The binder covers a surface of a DUF4252 domain-containing protein from Saprospiraceae, where aromatic and aliphatic side chains from strands and loops lie beside a largely polar helix.

Target sequence: MKNALLIACLALGFLPSCRKDSVNMQSLDLQPHGIPVTIMAPDSAVIQEKDYNFMRDITVKKGDQFFIQIFEFAAPKQDAAGEKLRQLTAVQEDPFFREVIKEEDQGFIFSKMADSTTLDYDFRYVRILGEKELIFQTGLVGSFSLEDVKLMYNAVK

Starting design, a 77-residue minibinder: SLKLLREFMASLVRNGKTEAYLPVAELYEKIMGEADDDDDDDYDEYYNEESEEELYDILEEYGLVDEYEEFEEEEEQ

Structure prediction before any mutation:
């Protein structure tokens, strides 16, 4: 009887997982903020915009787990895959870089060290829309799990 | 110069070095806020020796002094 109670407590402890992010995702049109794209985001995500004329800085945030940073600037080339490779080279040159988890023509997911023992995750996704380049990534503050990054990466594709 | 600061801000993003982006952007906003409060079109007057010292304090904190100076040299070409 004691062994059955211990097994039941452990089973109950592992079964109720929190997986509410995907249930709350909805279309978010960023055109009112000068970005002609629609992404998926949790309901009631907070949008902040800074327009510097030479560049636009937009964040979309809900809690600590969903935080997308968007940069918009003049596209140097009409080549999203080439600009993705530029971003990939840059992150791989960082001493804290660890591993590319997923790579596609316009984006990638990677891991990096947040400190000597803690792994963190980020992504880059590149779009060229007319004469503008967009770069999507995680927020510049905070740390994100692989599952958080996968959700955000798929949200901006 | 203010032009160089703008170009460096954009280069931090393009080159994936976004850790220093926030404090550099805050410095830029401080300079532009002071310029916008004045009717003068000469924004370079507000990027002065004090502002450059603040920039170098940021660059030293993030280990970017050599990179910034290399960036500045490339702009001369």

All structures and binding outcomes here are computed, not measured. Mutations are always in the binder, and the residues they touch are the target's. Each mutant is built from and compared with the working design, the best so far.

## Mutant 1

This mutant combines p.Arg6Gln, p.Asn15Tyr, p.Tyr21Gln and p.Ala25Ser. Arg6 rests on target Phe54, Asn15 grazes Arg86 and Ala90, and Ala25 grazes Tyr52. Tyr21 lies against Met55, Phe71 and Leu140 and hydrogen-bonds to Asp57. Predicted affinity falls sharply, and no reliable pose emerges. Losing the well-packed ring is one plausible cause.

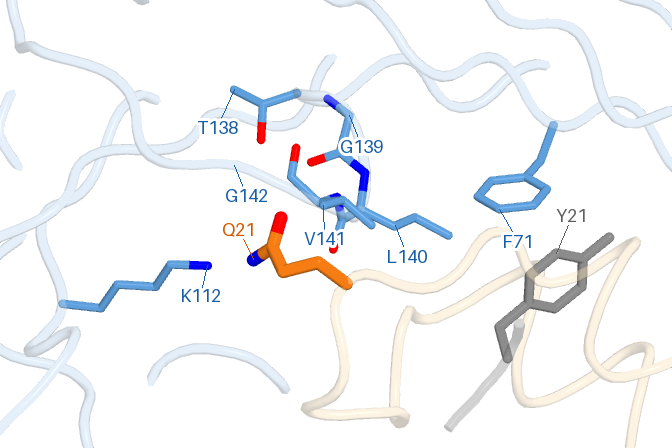
Binder p.Tyr21Gln, overlaid on the earlier pose near Phe71 and Leu140, with the old side chain gray, the new orange and target residues blue. In every panel, a dashed line is a polar contact in that particular model; the discussion ignores those that don't recur across predictions.

## Mutant 2

Here p.Arg6Met accompanies p.Val13Ile, p.Arg14Tyr and p.Glu29Phe. Val13 touches target Met55, Phe71 and Phe73, Arg14 touches Phe73, and both make backbone hydrogen bonds to Gln87. Glu29 forms a salt bridge with Lys50 and a hydrogen bond with Tyr52. The set is predicted to be severely damaging. Its placement is uncertain, but crowding and lost charge pairing could both contribute.

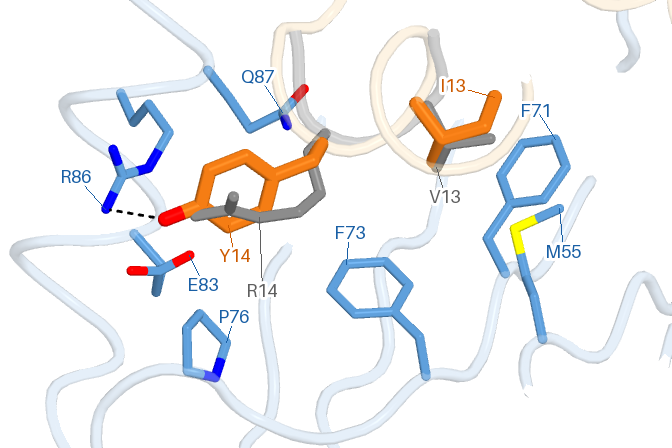
Binder p.Arg14Tyr and p.Val13Ile near target Phe71, Phe73 and Gln87.

## Mutant 3

The mutations p.Asn15Tyr and p.Tyr21Lys join p.Tyr28Leu, which replaces a ring resting on target Tyr52. Computed binding goes down steeply, leaving no trustworthy pose. Lysine probably suits the nonpolar surroundings of position 21 poorly, though its effect is not isolated.

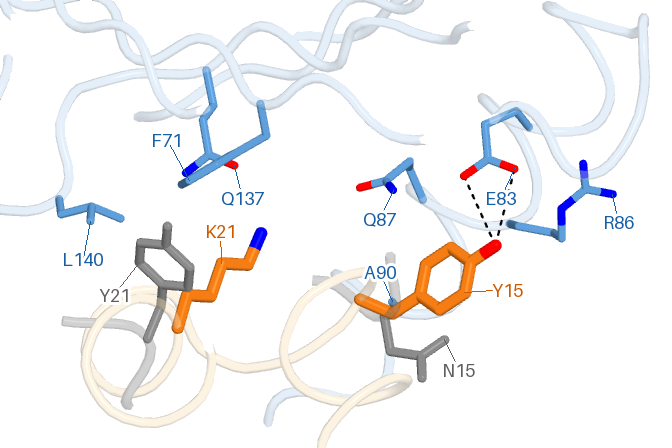
Binder p.Tyr21Lys and p.Asn15Tyr near target Phe71, Arg86 and Leu140.

## Mutant 4

With p.Arg6Gln, p.Tyr21Phe and p.Glu29Gln, the contacts to target Phe54, Asp57 and Lys50 are altered; p.Glu49Asn lies off the interface. The combination is predicted to be tolerated, without gain, and is not kept. Phe21 loses the Asp57 bond but retains its nonpolar neighbours, Gln29 hydrogen-bonds to Lys50, and binder Asn15 gains a bond to Arg86. The ring at 21 seems to matter more than its hydroxyl.

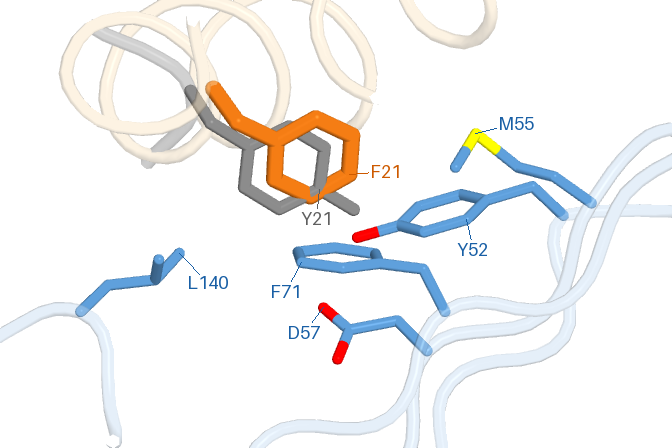
Binder p.Tyr21Phe among target Tyr52, Met55, Asp57, Phe71 and Leu140.

## Mutant 5

Residues touching target Phe54, Phe73 and Lys50 change through p.Arg6Phe, p.Arg14Phe and p.Glu29Ser, respectively. The mutant underperforms in silico. Phe14 reaches Pro76 and Arg86 as well as Phe73, while Ser29 retains only the Tyr52 hydrogen bond. The added packing may not repay the lost salt bridge.

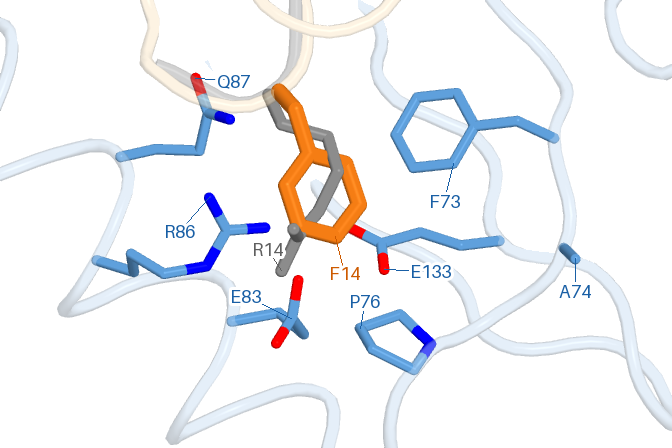
Binder p.Arg14Phe near target Phe73, Pro76 and Arg86.

## Mutant 6

Alongside p.Arg6Met, p.Tyr21Ile and p.Glu29Leu, p.Thr18Ala removes a hydrogen bond to target Gln137. By the model, this mutant is less likely to bind. Ala18 touches Phe71 instead, Ile21 gives up Met55 and Asp57, and Leu29 only brushes Lys50. The nonpolar replacements apparently sacrifice polar bonds without enough packing in return.

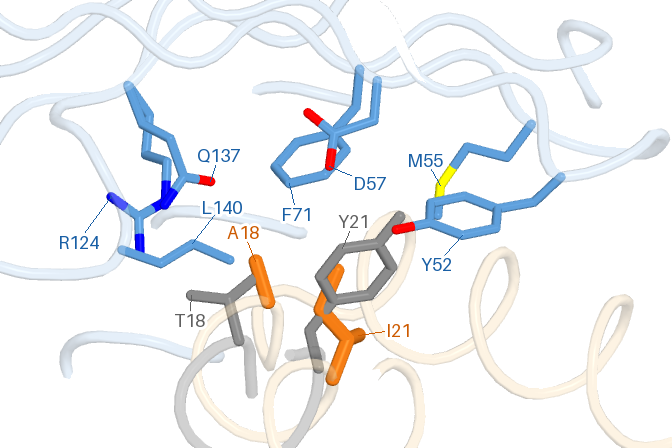
Binder p.Tyr21Ile and p.Thr18Ala near target Met55, Phe71 and Gln137.

## Mutant 7

This set comprises p.Arg6His, p.Gly16Asn and p.Leu22Phe. Gly16, in the loop between the first two helices, skims target Gln87 and Ala90; Leu22 leans on Leu140. Predicted affinity falls. Asn16 gains a hydrogen bond to Arg124 and Phe22 reaches Val141, but binder Val13 loses its backbone bond to Gln87. The turn may need glycine's conformational freedom.

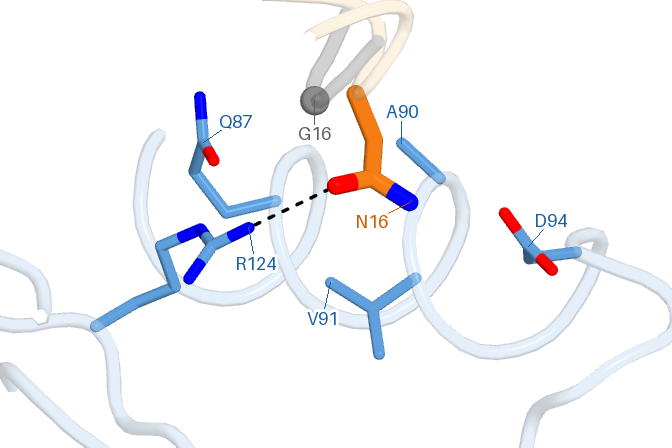
Binder p.Gly16Asn near target Ala90, Val91 and Arg124.

## Mutant 8

In p.Asn15Ala, p.Tyr21Phe and p.Glu29Ala, polar groups near target Arg86, Asp57 and Lys50 are removed. The mutant underperforms badly in silico and has no dependable pose. Since Phe21 is tolerated in mutant 4, suspicion falls on the alanines or their combination with it.

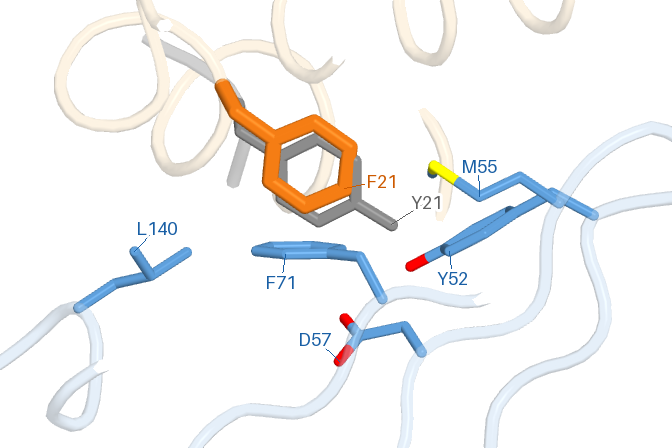
Binder p.Tyr21Phe near target Met55, Asp57 and Phe71.

## Mutant 9

Here p.Arg6His and p.Tyr21Phe come with p.Gly16Pro, in the turn beside target Gln87. Computed binding drops far below the working design's, and the model cannot place the binder with confidence. Proline restricts the backbone and could distort that turn.

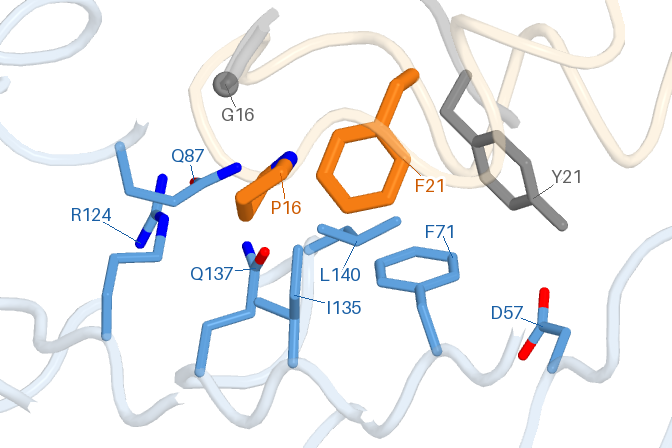
Binder p.Tyr21Phe and p.Gly16Pro, overlaid on the earlier pose near target Phe71, Gln87 and Leu140.

## Mutant 10

The mutations p.Val13Tyr, p.Arg14Ser and p.Asn15Tyr rework the helix end facing target Phe73 and Gln87, while p.Leu22Ile changes the contact with Leu140. Together they are predicted to be highly damaging. No pose is reliable, but tyrosine may be too bulky for valine's space.

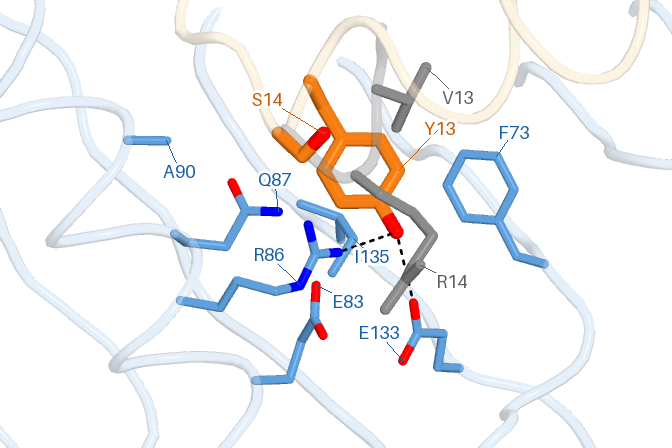
Binder p.Val13Tyr and p.Arg14Ser near target Phe73, Arg86 and Gln87.

## Mutant 11

With p.Arg14Ser, p.Gly16Tyr, p.Leu22Val and p.Glu29Lys, positions facing target Phe73, Ala90, Leu140 and Lys50 change in turn. The model finds binding much less likely and settles on no firm pose. Repulsion between binder Lys29 and target Lys50 is one possible contributor.

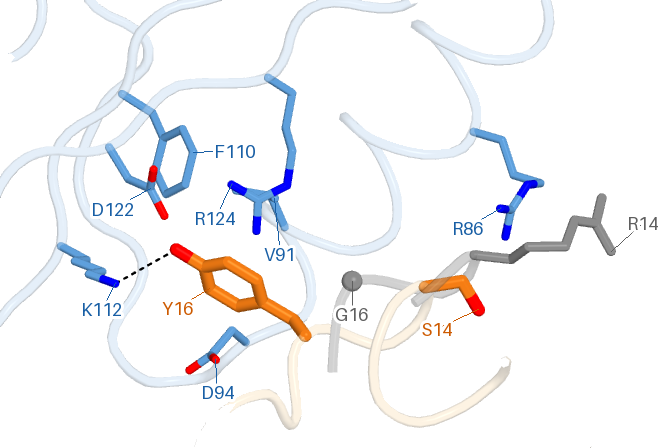
Binder p.Gly16Tyr and p.Arg14Ser near target Arg86, Val91 and Arg124.

## Mutant 12

The first helix receives p.Arg6Ala, p.Arg14Leu, p.Asn15Lys and p.Met9Tyr, the last replacing a methionine that lies on target Tyr52. Predicted affinity falls steeply, with no credible pose. Lys15 would bring positive charge near target Arg86, although failures with tyrosine and alanine suggest a broader need for asparagine.

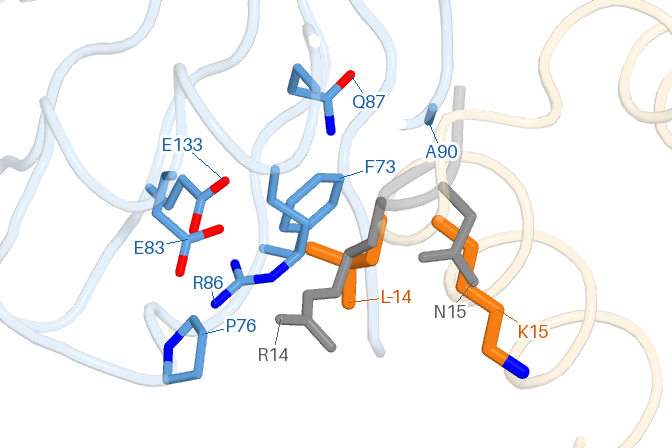
Binder p.Arg14Leu and p.Asn15Lys near target Phe73, Glu83 and Arg86.

## Mutant 13

The mutation p.Leu22His alone replaces the leucine against target Leu140. It is predicted to be advantageous and enters the working design. His22 touches both Leu140 and Val141, and binder Asn15 gains a hydrogen bond to Arg86. A compact polar ring may suit this spot; reaching Val141 is not a full explanation, since Phe22 does so in mutant 7.

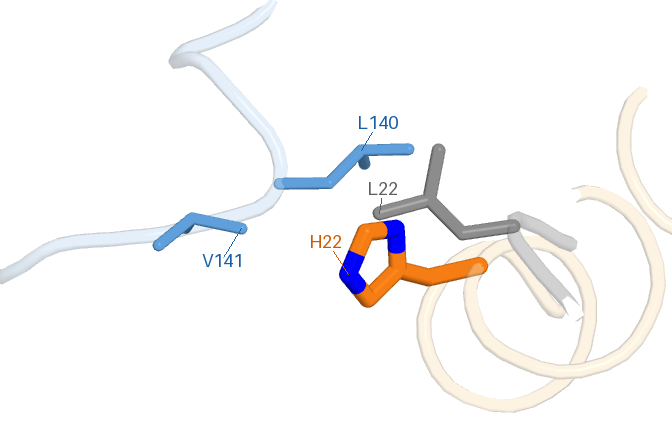
Binder p.Leu22His beside target Leu140 and Val141.

## Mutant 14

Now p.Val13Ile and p.Glu29Leu accompany p.Glu19Tyr, which removes a negative charge close to target Asp94. Computed binding goes down sharply. Tyr19 hydrogen-bonds to Asp94, but the binder shifts: Ile13 loses Met55 and Gln87, and Leu29 leaves Lys50 and Tyr52 for Leu140. Disturbing these anchors probably outweighs any relief of repulsion.

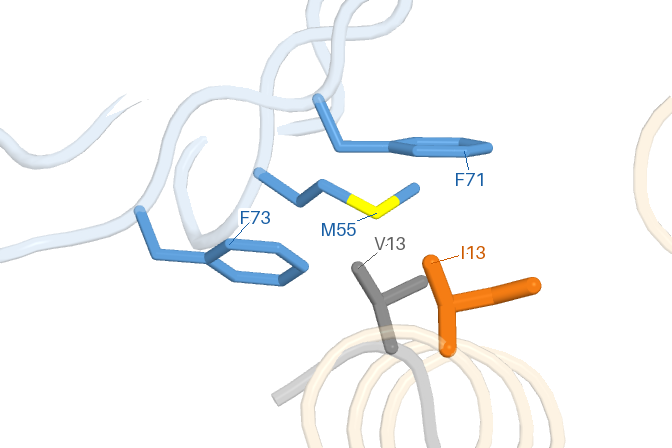
Binder p.Val13Ile against target Met55, Phe71 and Phe73.

## Mutant 15

This mutant carries p.Glu7Lys, p.Thr18Met and p.Glu29Asp. In the working design, Glu7 touches target Phe54, Thr18 touches Phe71 and hydrogen-bonds to Arg124 and Gln137, and Glu29 contacts Lys50 and Tyr52. The mutant outperforms it in silico, and all three mutations are kept. Lys7 stays on Phe54, Met18 packs against Phe71 and Gln137 without those bonds, and Asp29 restores the Lys50 salt bridge. Binder Arg14 also pairs with Glu83. Nonpolar packing and charge pairing may share the credit.

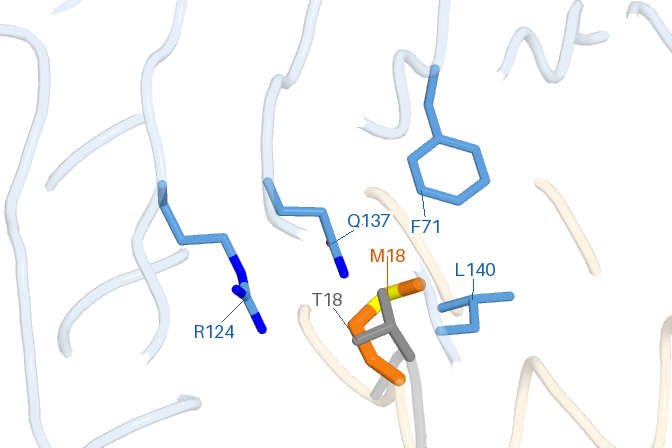
Binder p.Thr18Met near target Phe71, Arg124, Gln137 and Leu140.

## Mutant 16

The mutations p.Lys3Arg and p.Arg6Ala change residues on target Phe54, with Arg6 also bonded to the Tyr52 backbone; p.Gly33Ala and p.Tyr43Pro affect residues without steady target contact. Predicted affinity rises, and the set is adopted. Arg3 and Ala6 both touch Phe54, while binder Val13 loses Phe73. These contacts do not explain the gain, which might reflect alanine stabilizing the helices.

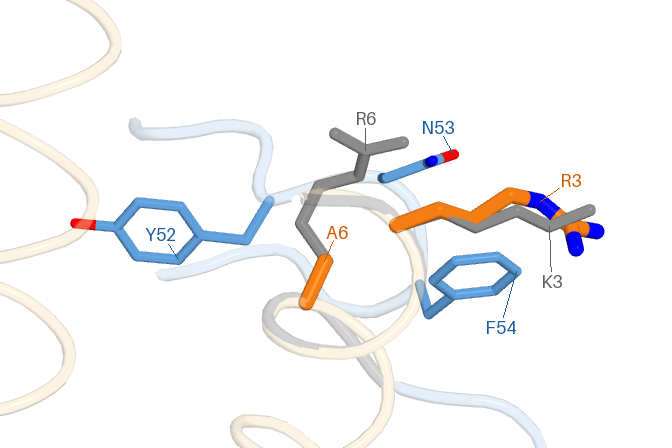
Binder p.Lys3Arg and p.Arg6Ala near target Tyr52, Asn53 and Phe54.

## What the target asks of a binder

The best design is mutant 16, which also carries the mutations of mutants 13 and 15. Its modelled interface is confident, and it is predicted to bind far better than the start.

Final design: SLRLLAKFMASLVRNGKMEAYHPVAELYDKIMAEADDDDDDDPDEYYNEESEEELYDILEEYGLVDEYEEFEEEEEQ

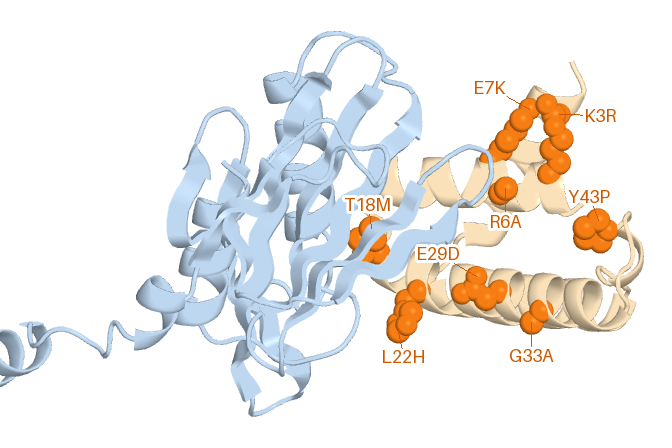
The final complex, with the target pale blue, the binder pale orange and side chains that differ from the start as orange spheres.

The predictions favor a nonpolar core over target Met55, Phe71 and Leu140, formed by a compact valine at binder position 13, methionine at 18 and an aromatic ring at 21, with histidine beside it at 22. Binder Met9 and Tyr28 cover target Tyr52, while positions 3, 6 and 7 meet Phe54, where alanine suffices at 6.

Around this core, they favor binder Arg14 pairing with target Glu83, Asn15 bonding to Arg86, glycine in the turn at 16, and aspartate at 29 facing Lys50 and Tyr52. They disfavor enlarging 13, replacing 14 to 16, removing the ring at 21, and placing nonpolar or positive side chains at 29. Only His22 is tested alone, so the other preferences remain inferences from combined mutations.